# Shaping a nanobody against a D-Ala-D-Ala dipeptidase

The starting design is a nanobody (VHH) that sits against a D-Ala-D-Ala dipeptidase from Hymenobacter, using all three CDR loops and part of its framework.

Starting design: EVQLVESGGGVVQPGGSLRLSCVASRITLDFSVMAWYRQTPGNQRDWLATITPSGKTDYADSVKGRFTVSRDNAKNTVYLQMNSLRPEDTALYYCRDYLFDYWGQGTLVTVSS

Target: MAAEPSAFSITTSAAEYRRYLLGNAEGEMLDVAKLIPGLVLDLRFATAQTLLGRPLYARARALLRRPVAEALQRVQATLSGWGLGLCLYDAYHPYSLTTELMCPPDKLVDPPWSHLPHTRGCAVGVGLIELASQRPLPLPTDFHEYQPATHSGYGQLPAHVLFNRSMLLAAMKQQGFANYPGEWWHYAHQRWADFSPLDISFEELG

Predicted structure:
Amino acid sequence: MAAEPSAFSITTSAAEYRRYLLGNAEGEMLDVAKLIPGLVLDLRFATAQTLLGRPLYARARALLRRPVAEALQRVQATLSGWGLGLCLYDAYHPYSLTTELMCPPDKLVDPPWSHLPHTRGCAVGVGLIELASQRPLPLPTDFHEYQPATHSGYGQLPAHVLFNRSMLLAAMKQQGFANYPGEWWHYAHQRWADFSPLDISFEELG
Amino acid sequence: EVQLVESGGGVVQPGGSLRLSCVASRITLDFSVMAWYRQTPGNQRDWLATITPSGKTDYADSVKGRFTVSRDNAKNTVYLQMNSLRPEDTALYYCRDYLFDYWGQGTLVTVSS
Repeated sequence: MAAEPSAFSITTSAAEYRRYLLGNAEGEMLDVAKLIPGLVLDLRFATAQTLLGRPLYARARALLRRPVAEALQRVQATLSGWGLGLCLYDAYHPYSLTTELMCPPDKLVDPPWSHLPHTRGCAVGVGLIELASQRPLPLPTDFHEYQPATHSGYGQLPAHVLFNRSMLLAAMKQQGFANYPGEWWHYAHQRWADFSPLDISFEELG
Repeated sequence: EVQLVESGGGVVQPGGSLRLSCVASRITLDFSVMAWYRQTPGNQRDWLATITPSGKTDYADSVKGRFTVSRDNAKNTVYLQMNSLRPEDTALYYCRDYLFDYWGQGTLVTVSS
């Protein structure tokens, strides 16, 4: 039986991860809350607001590989010139916990299991906020709300919502992120294939 | 709606050649690792070839040396050149996007005398 390429080897040990960093410093997983002042965090998978009705993480942190974190920092800088900022819903997922996200009770929407970039520290779930008010901007749906408007090409929306979704897309695309068409909030960085999936706890990543 | 659409399948004699195309719409392939698979009735889909965004390729042993995967990002298209075809290459051929895990509907290749 033919097998898929071995490039999908999962790093399960913090010691292995640290040894990798000795020769590849850009593989470092950074805490983006520390790197990006003013970033709003709403890490929904650390709350009961998941498809499973329970938190997926005991202690969640927003971690991304260095070049991805730096790209997100540049997105925030661009948006701040418009009086806007990011709301970060999601970032790194340990690989084993991602499989729990792939078992929704209803398969009417595209599930996120194909999004290995989160397990590589190379993808985010994001929305927009207005910096002055700290209020979220209207976007097509809530995070992880699934209906036709969830799809990034859905056009039967108020003009201001279409504008906000387009602004987010433009700012993210400028910094090397691609949108997952099934979810308006979901972005993967162009470097995603350069880094292995990880199954290492947030605490052990340091 | 995102679509991957394969074309170029058909009937060919053993030893012949076909070139399959996979065209994407409503998604760019620029960052994607793309793959070709094939399937016969009653069996799982078998991986054949992979191509990275930078153009690095890999092949299953059963097709290495006979099949060549390539991409043209300007046309949002991935190709599979199939040479020296054999009856056991008869199958439904699919392309797959690994970044977001989209599949095409498939194109049928029949190798028979």

Numbering runs sequentially along each chain, not by an antibody scheme. The binder's Phe31, Val33 and Leu99 gather around target Trp192, while its Val2, Ile27, Phe100 and Tyr102 meet target Pro181. Binder Tyr37, Trp47, Thr50, Arg96 and Tyr98 face the target's N-terminal stretch. All structures and binding outcomes here come from computation, not from experiment.

## 1. R96G and Y98W

What do R96G and Y98W do to the starting design?

They give a predicted loss. Originally, binder Arg96 forms a salt bridge with target Glu4, and binder Tyr98 rests on target Phe8. The variant cannot be placed reliably. Glycine removes a charge and may loosen CDR3, while tryptophan adds bulk, so either could be responsible.

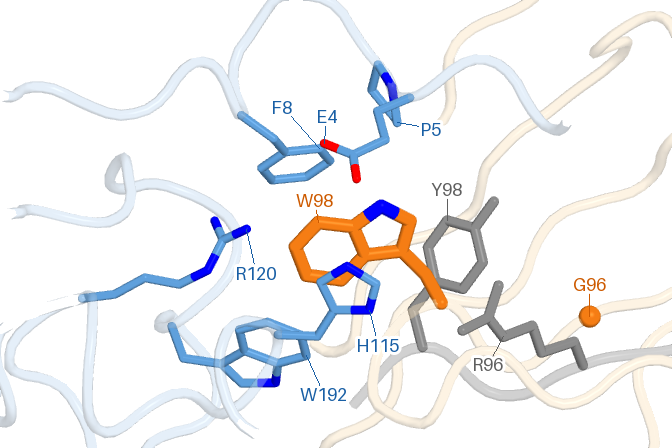
R96G and Y98W near target Glu4, Phe8 and Trp192, with old side chains gray, new ones orange and target residues blue. In every panel, a dashed line is a polar contact in that particular model; only those that persist from model to model count as bonds in the text.

## 2. L99F and Y102W

How does CDR3 respond to L99F and Y102W?

The result is a predicted loss, with no dependable pose. Binder Leu99 starts against target Trp192, and binder Tyr102 against target Pro181. The larger replacements may not fit there, though their effects cannot be separated.

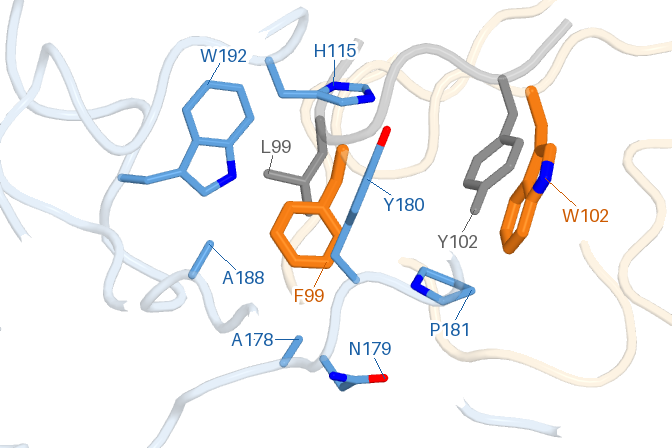
L99F and Y102W beside target Tyr180, Pro181 and Trp192.

## 3. F100N

What happens with F100N alone?

A predicted loss follows, and the starting design remains the current lead. In CDR3, Phe100 lies against target Tyr180 and Pro181. The variant's placement is uncertain, but a small polar amide is probably a poor partner for those rings.

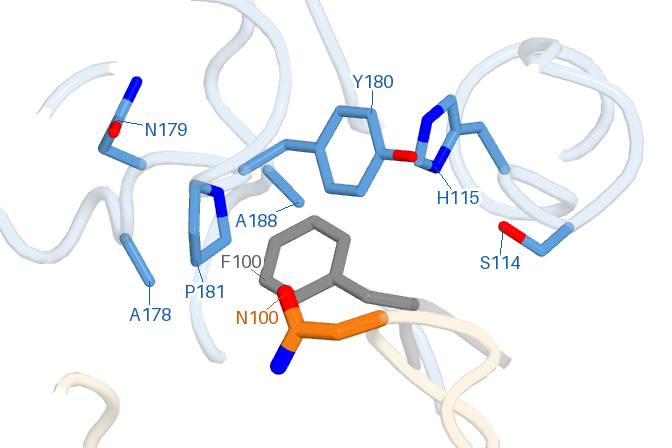
F100N laid onto the earlier design's pose, near target Ala178, Tyr180 and Pro181.

## 4. V33I

Does the extra carbon of V33I in CDR1 matter?

It brings a predicted gain, and this variant becomes the current lead. Valine touches target Trp192, whereas isoleucine also reaches Ala193, probably covering this helical patch more fully. The gain comes even though binder Arg96 loses its salt bridge to target Glu4.

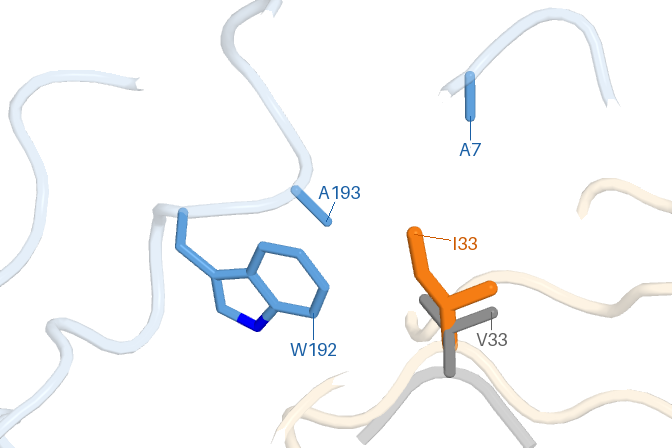
V33I beside target Trp192 and Ala193.

## 5. F100L

How does F100L compare with the current lead?

It causes a large predicted loss. The binder's phenylalanine leans on target Tyr180 and Pro181, and the leucine version has no trustworthy pose. Together with step 3, this suggests that hydrophobicity alone is insufficient and that the site prefers a broad aromatic face.

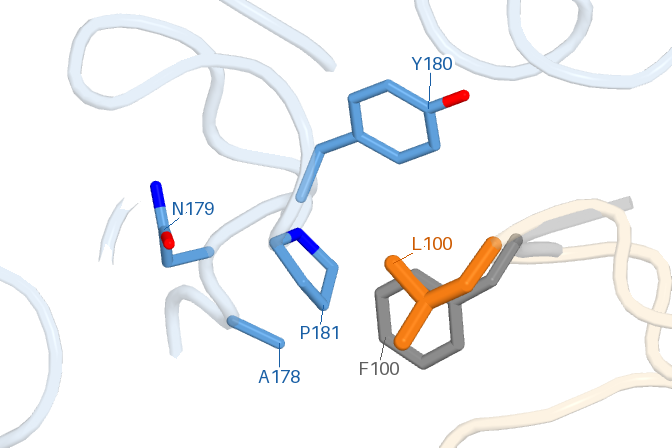
F100L near target Ala178, Asn179, Tyr180 and Pro181.

## 6. F31Y and L99Y

What comes of introducing tyrosines through F31Y and L99Y?

The predicted loss is large. In the current lead, Phe31 of CDR1 contacts target Ala178 and Gln190 and makes a backbone hydrogen bond to Trp192. Binder Leu99 touches that same tryptophan and makes a backbone hydrogen bond to target Tyr180. No reliable arrangement emerges for the variant. Buried hydroxyls or added bulk may be costly, and the other ring tried at binder position 99 also accompanies a loss.

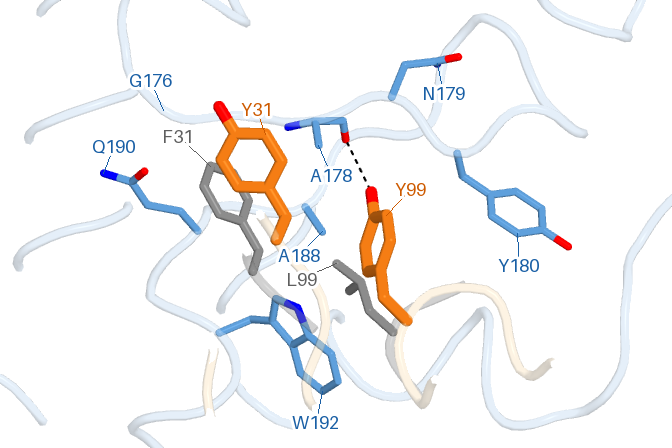
F31Y and L99Y among target Ala178, Tyr180, Gln190 and Trp192.

## 7. I33M and D101W

Where do I33M and D101W take the design?

They lead to a predicted loss. Binder Met33 touches target Trp192 and Ala193, as isoleucine does. In CDR3, Asp101 contacts target Ser114, while its tryptophan replacement meets Pro112, His115 and Leu116. Binder Phe31 also picks up target Phe177. These contacts do not explain the loss, a reminder that touching more surface need not help.

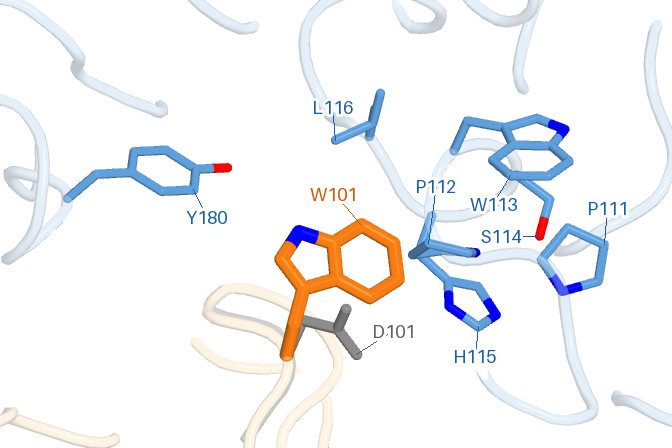
D101W beside target Pro112, Ser114, His115 and Leu116.

## 8. Y98I

What is the effect of Y98I in CDR3?

This substitution produces a large predicted loss. In the current lead, Tyr98 hydrogen-bonds to target Glu4 and rests against target Trp113. The variant cannot be positioned with confidence. Isoleucine has neither hydroxyl nor ring, and either absence may matter.

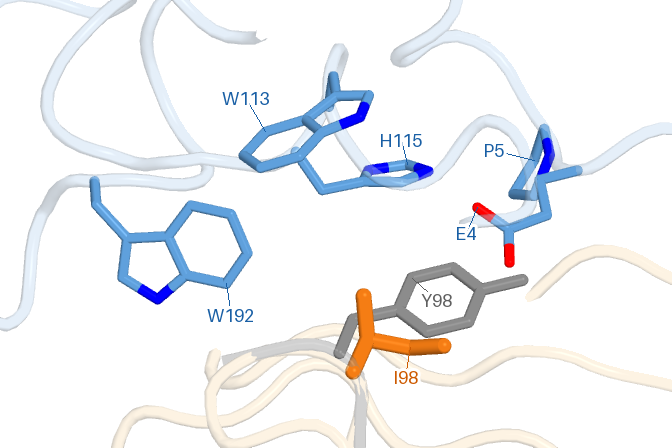
Y98I near target Glu4, Trp113 and His115.

## 9. F100W and D101R

How do the neighboring substitutions F100W and D101R fare?

They yield a predicted gain, and both join Ile33 in the current lead. Binder Trp100 keeps phenylalanine's contacts with target Tyr180 and Pro181 and extends over the strand residues Ala178, Asn179, His186 and Ala188. Binder Arg101 gives up aspartate's contact with target Ser114 and only grazes Pro105, Asp106, Asp110 and His115.

The nanobody also shifts. Its Tyr37 now meets target Val109 and hydrogen-bonds to Asp110, and its Thr50 reaches target Trp113. Binder Trp47 and Thr50 leave target Pro5, and binder Leu99 loses its backbone bond to target Tyr180. The wider ring is a plausible contributor, but neither substitution is tested alone.

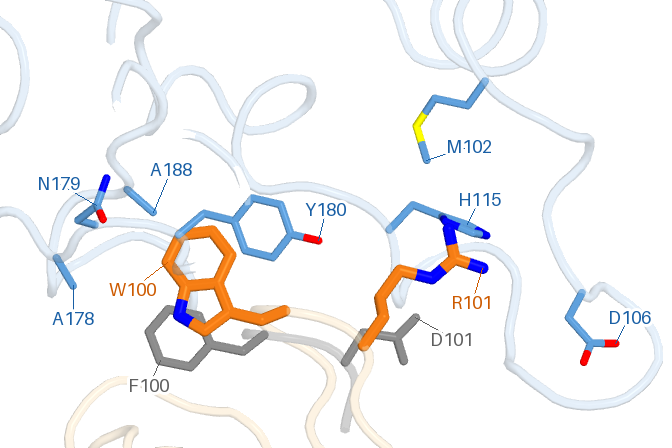
F100W and D101R with target Asp106, His115, Ala178, Tyr180 and Ala188.

## 10. K56I and L99M

What follows from pairing K56I with L99M?

A predicted gain carries both into the current lead. In CDR2, Lys56 has no consistent partner, whereas isoleucine settles against target Phe8. Binder Met99 keeps leucine's contact with target Trp192 and exchanges Pro117 for Ala188. Binder Phe31, Tyr37 and Trp100 lose contact with target Ala178, Val109 and Pro181, respectively. The new hydrophobic contact, methionine's flexibility or both may outweigh those costs.

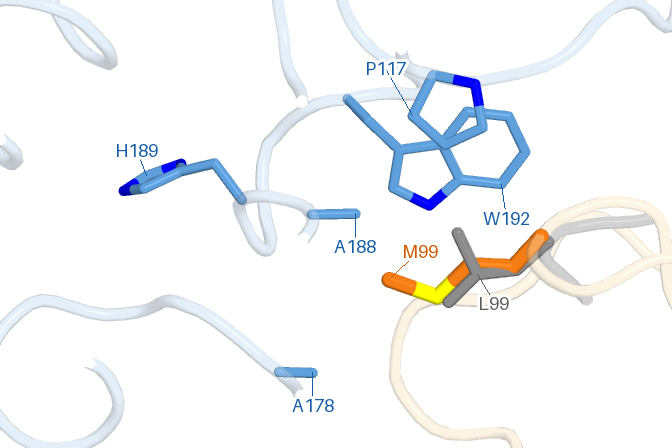
L99M among target Pro117, Ala188 and Trp192.

## 11. T52S and Y102Q

How does the interface take T52S and Y102Q?

It suffers a large predicted loss. Thr52 in CDR2 presses on target Phe8, which serine scarcely reaches. Tyr102 in CDR3 lies against target Tyr180, while glutamine hydrogen-bonds to it instead. Both substitutions remove nonpolar surface from beside a target ring, and the new bond apparently fails to compensate.

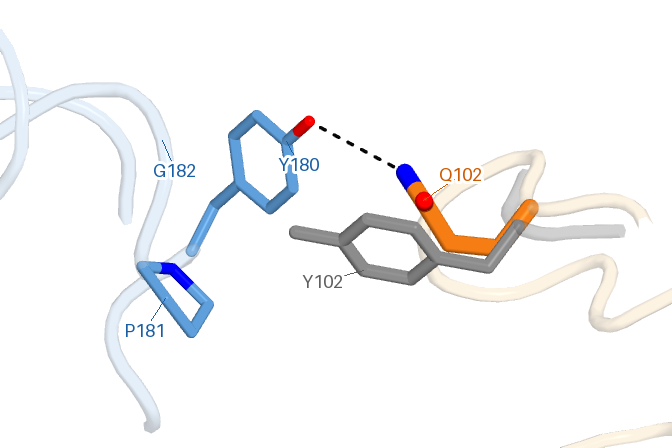
Y102Q beside target Tyr180, Pro181 and Gly182.

## 12. T57W and D58I

What happens when T57W and D58I make CDR2 more hydrophobic?

A large predicted loss results. In the current lead, Thr57 brushes target Phe8 and Asp58 sits against it. With no reliable pose for the variant, the cause is unclear, although the added bulk might distort the loop.

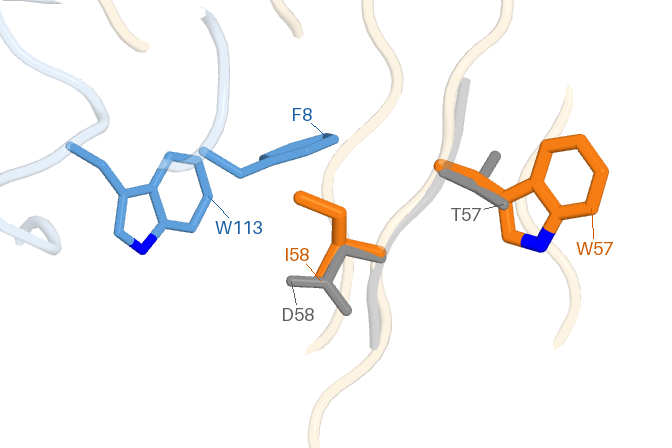
T57W and D58I laid onto the earlier design's pose, near target Phe8 and Trp113.

## 13. R96N

What does R96N do at the base of CDR3?

On its own, it gives a large predicted loss. Binder Arg96 now forms a salt bridge with target Asp110, while the shorter, neutral asparagine merely skims target Pro111. The nanobody moves, losing the hydrogen bond from its Tyr37 to target Asp110 and the contact from its Thr50 to target Trp113. Binder Trp47 slides from target Pro111 to Pro5, and binder Trp100 regains target Pro181. The charge pair seems to hold the current lead's orientation.

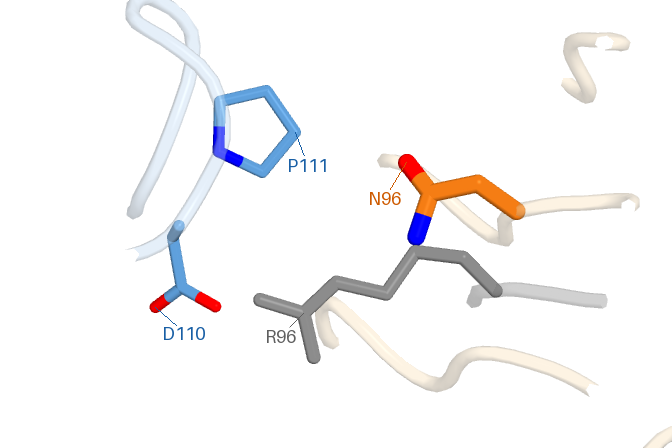
R96N beside target Asp110 and Pro111.

## 14. S32I and R101S

Which way do S32I and R101S move the prediction?

They amount to a predicted loss. Binder position 32 hardly touches target Trp192 with either side chain. Binder Arg101 lies along target Leu116, which serine only grazes. Binder Thr50 and Tyr98 both lose target Trp113, although binder Trp100 recovers target Pro181. A looser hold on the target loop bearing Trp113 is a possible cause.

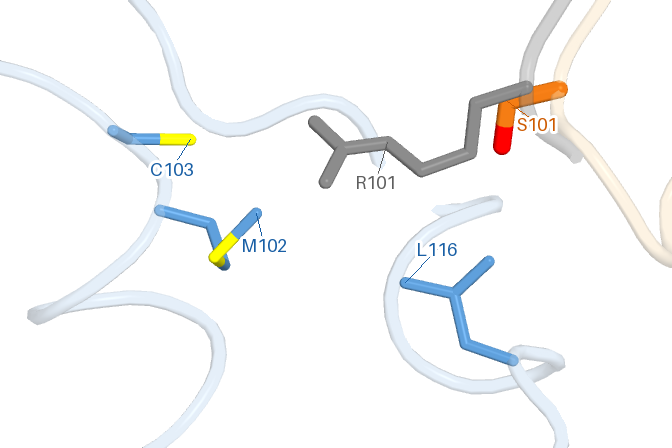
R101S near target Met102, Cys103 and Leu116.

## 15. F31Y, T50D and R96F

What is the combined effect of F31Y, T50D and R96F?

Together they register a predicted loss. Binder Tyr31 keeps phenylalanine's contacts, adding target Ala178 and a hydrogen bond to Gln190. Binder Asp50 gives up threonine's hold on target Phe8 and Trp113 and just brushes Pro5. Binder Phe96 meets target Pro111 in place of the salt bridge to Asp110.

As the pose changes, binder Tyr37 trades its bond to target Asp110 for contact with Pro111. Binder Trp47 moves from target Pro111 to Glu4 and Pro5, and binder Ile56 leaves target Phe8. The drift resembles step 13, which suggests a role for the missing arginine without isolating it.

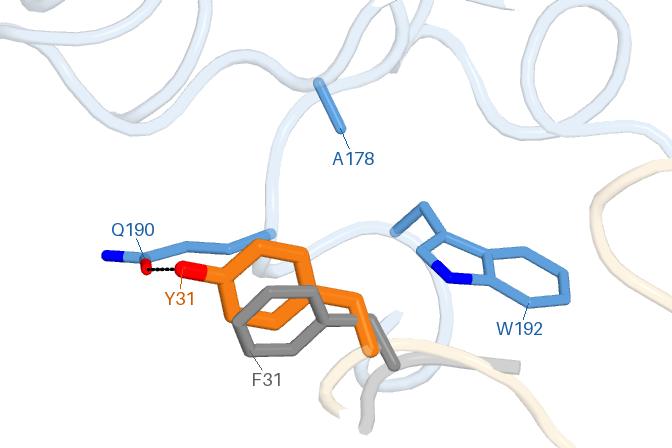
F31Y with target Ala178, Gln190 and Trp192.

## 16. D30E, S32D and T50V

How do D30E, S32D and T50V work out?

They deliver a predicted gain, and all three are kept. In CDR1, position 30 still lacks a steady partner and position 32 still only skims target Trp192. Binder Val50 contacts target Phe8 and Trp113, as threonine does, but a methyl in place of the hydroxyl may suit those rings better. Binder Tyr37 regains target Val109, binder Arg96 adds packing against target Asp110, and binder Arg101 hydrogen-bonds to the backbone of target Ser114. No single substitution can be given the credit.

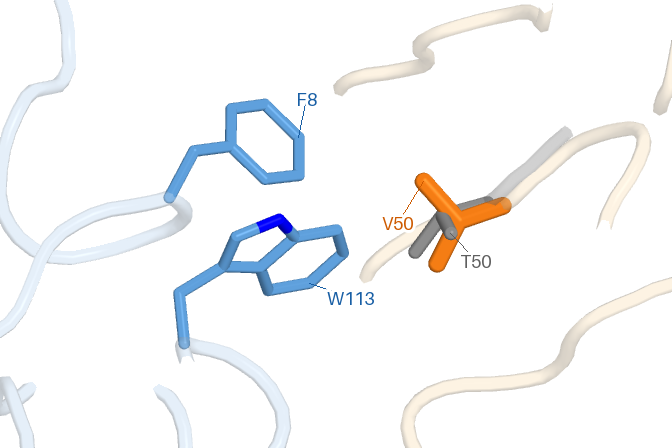
T50V beside target Phe8 and Trp113.

## What this target wants from a binder

The best design overall comes from step 16 and shows a large predicted gain over the start, with a confidently modelled interface. It carries D30E, S32D, V33I, T50V, K56I, L99M, F100W and D101R.

Final design: EVQLVESGGGVVQPGGSLRLSCVASRITLEFDIMAWYRQTPGNQRDWLAVITPSGITDYADSVKGRFTVSRDNAKNTVYLQMNSLRPEDTALYYCRDYMWRYWGQGTLVTVSS

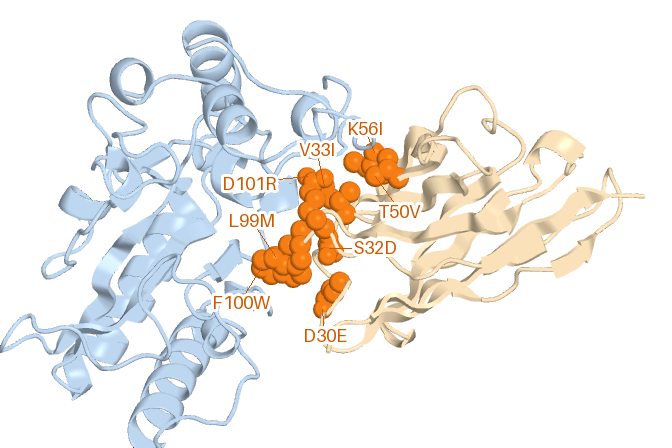
The whole final complex, with the target pale blue, the binder pale orange and side chains that differ from the start as orange spheres.

Around target Tyr180, the predictions favor aromatic faces: tryptophan at binder position 100, spreading over the neighboring strands, and tyrosine at 102. Around target Trp192, they favor the binder's Phe31, Ile33 and a flexible, nonaromatic Met99.

At target Asp110, they favor positive charge and hydrogen-bond donors, supplied by salt bridges from binder Arg96 and Arg101 and a hydrogen bond from framework Tyr37. Target Trp113 pairs with binder Tyr98, and target Phe8 with compact, branched side chains such as binder Val50, Thr52 and Ile56.

The clearest things to avoid, each tested alone, are losing the ring at binder position 98 or 100 and replacing Arg96 with a short neutral residue. Less certainly, because those substitutions come in groups, the predictions also disfavor rings at binder position 99, a charge at 50, smaller side chains at 52, 101 and 102, and hydrophobic bulk at 57 and 58.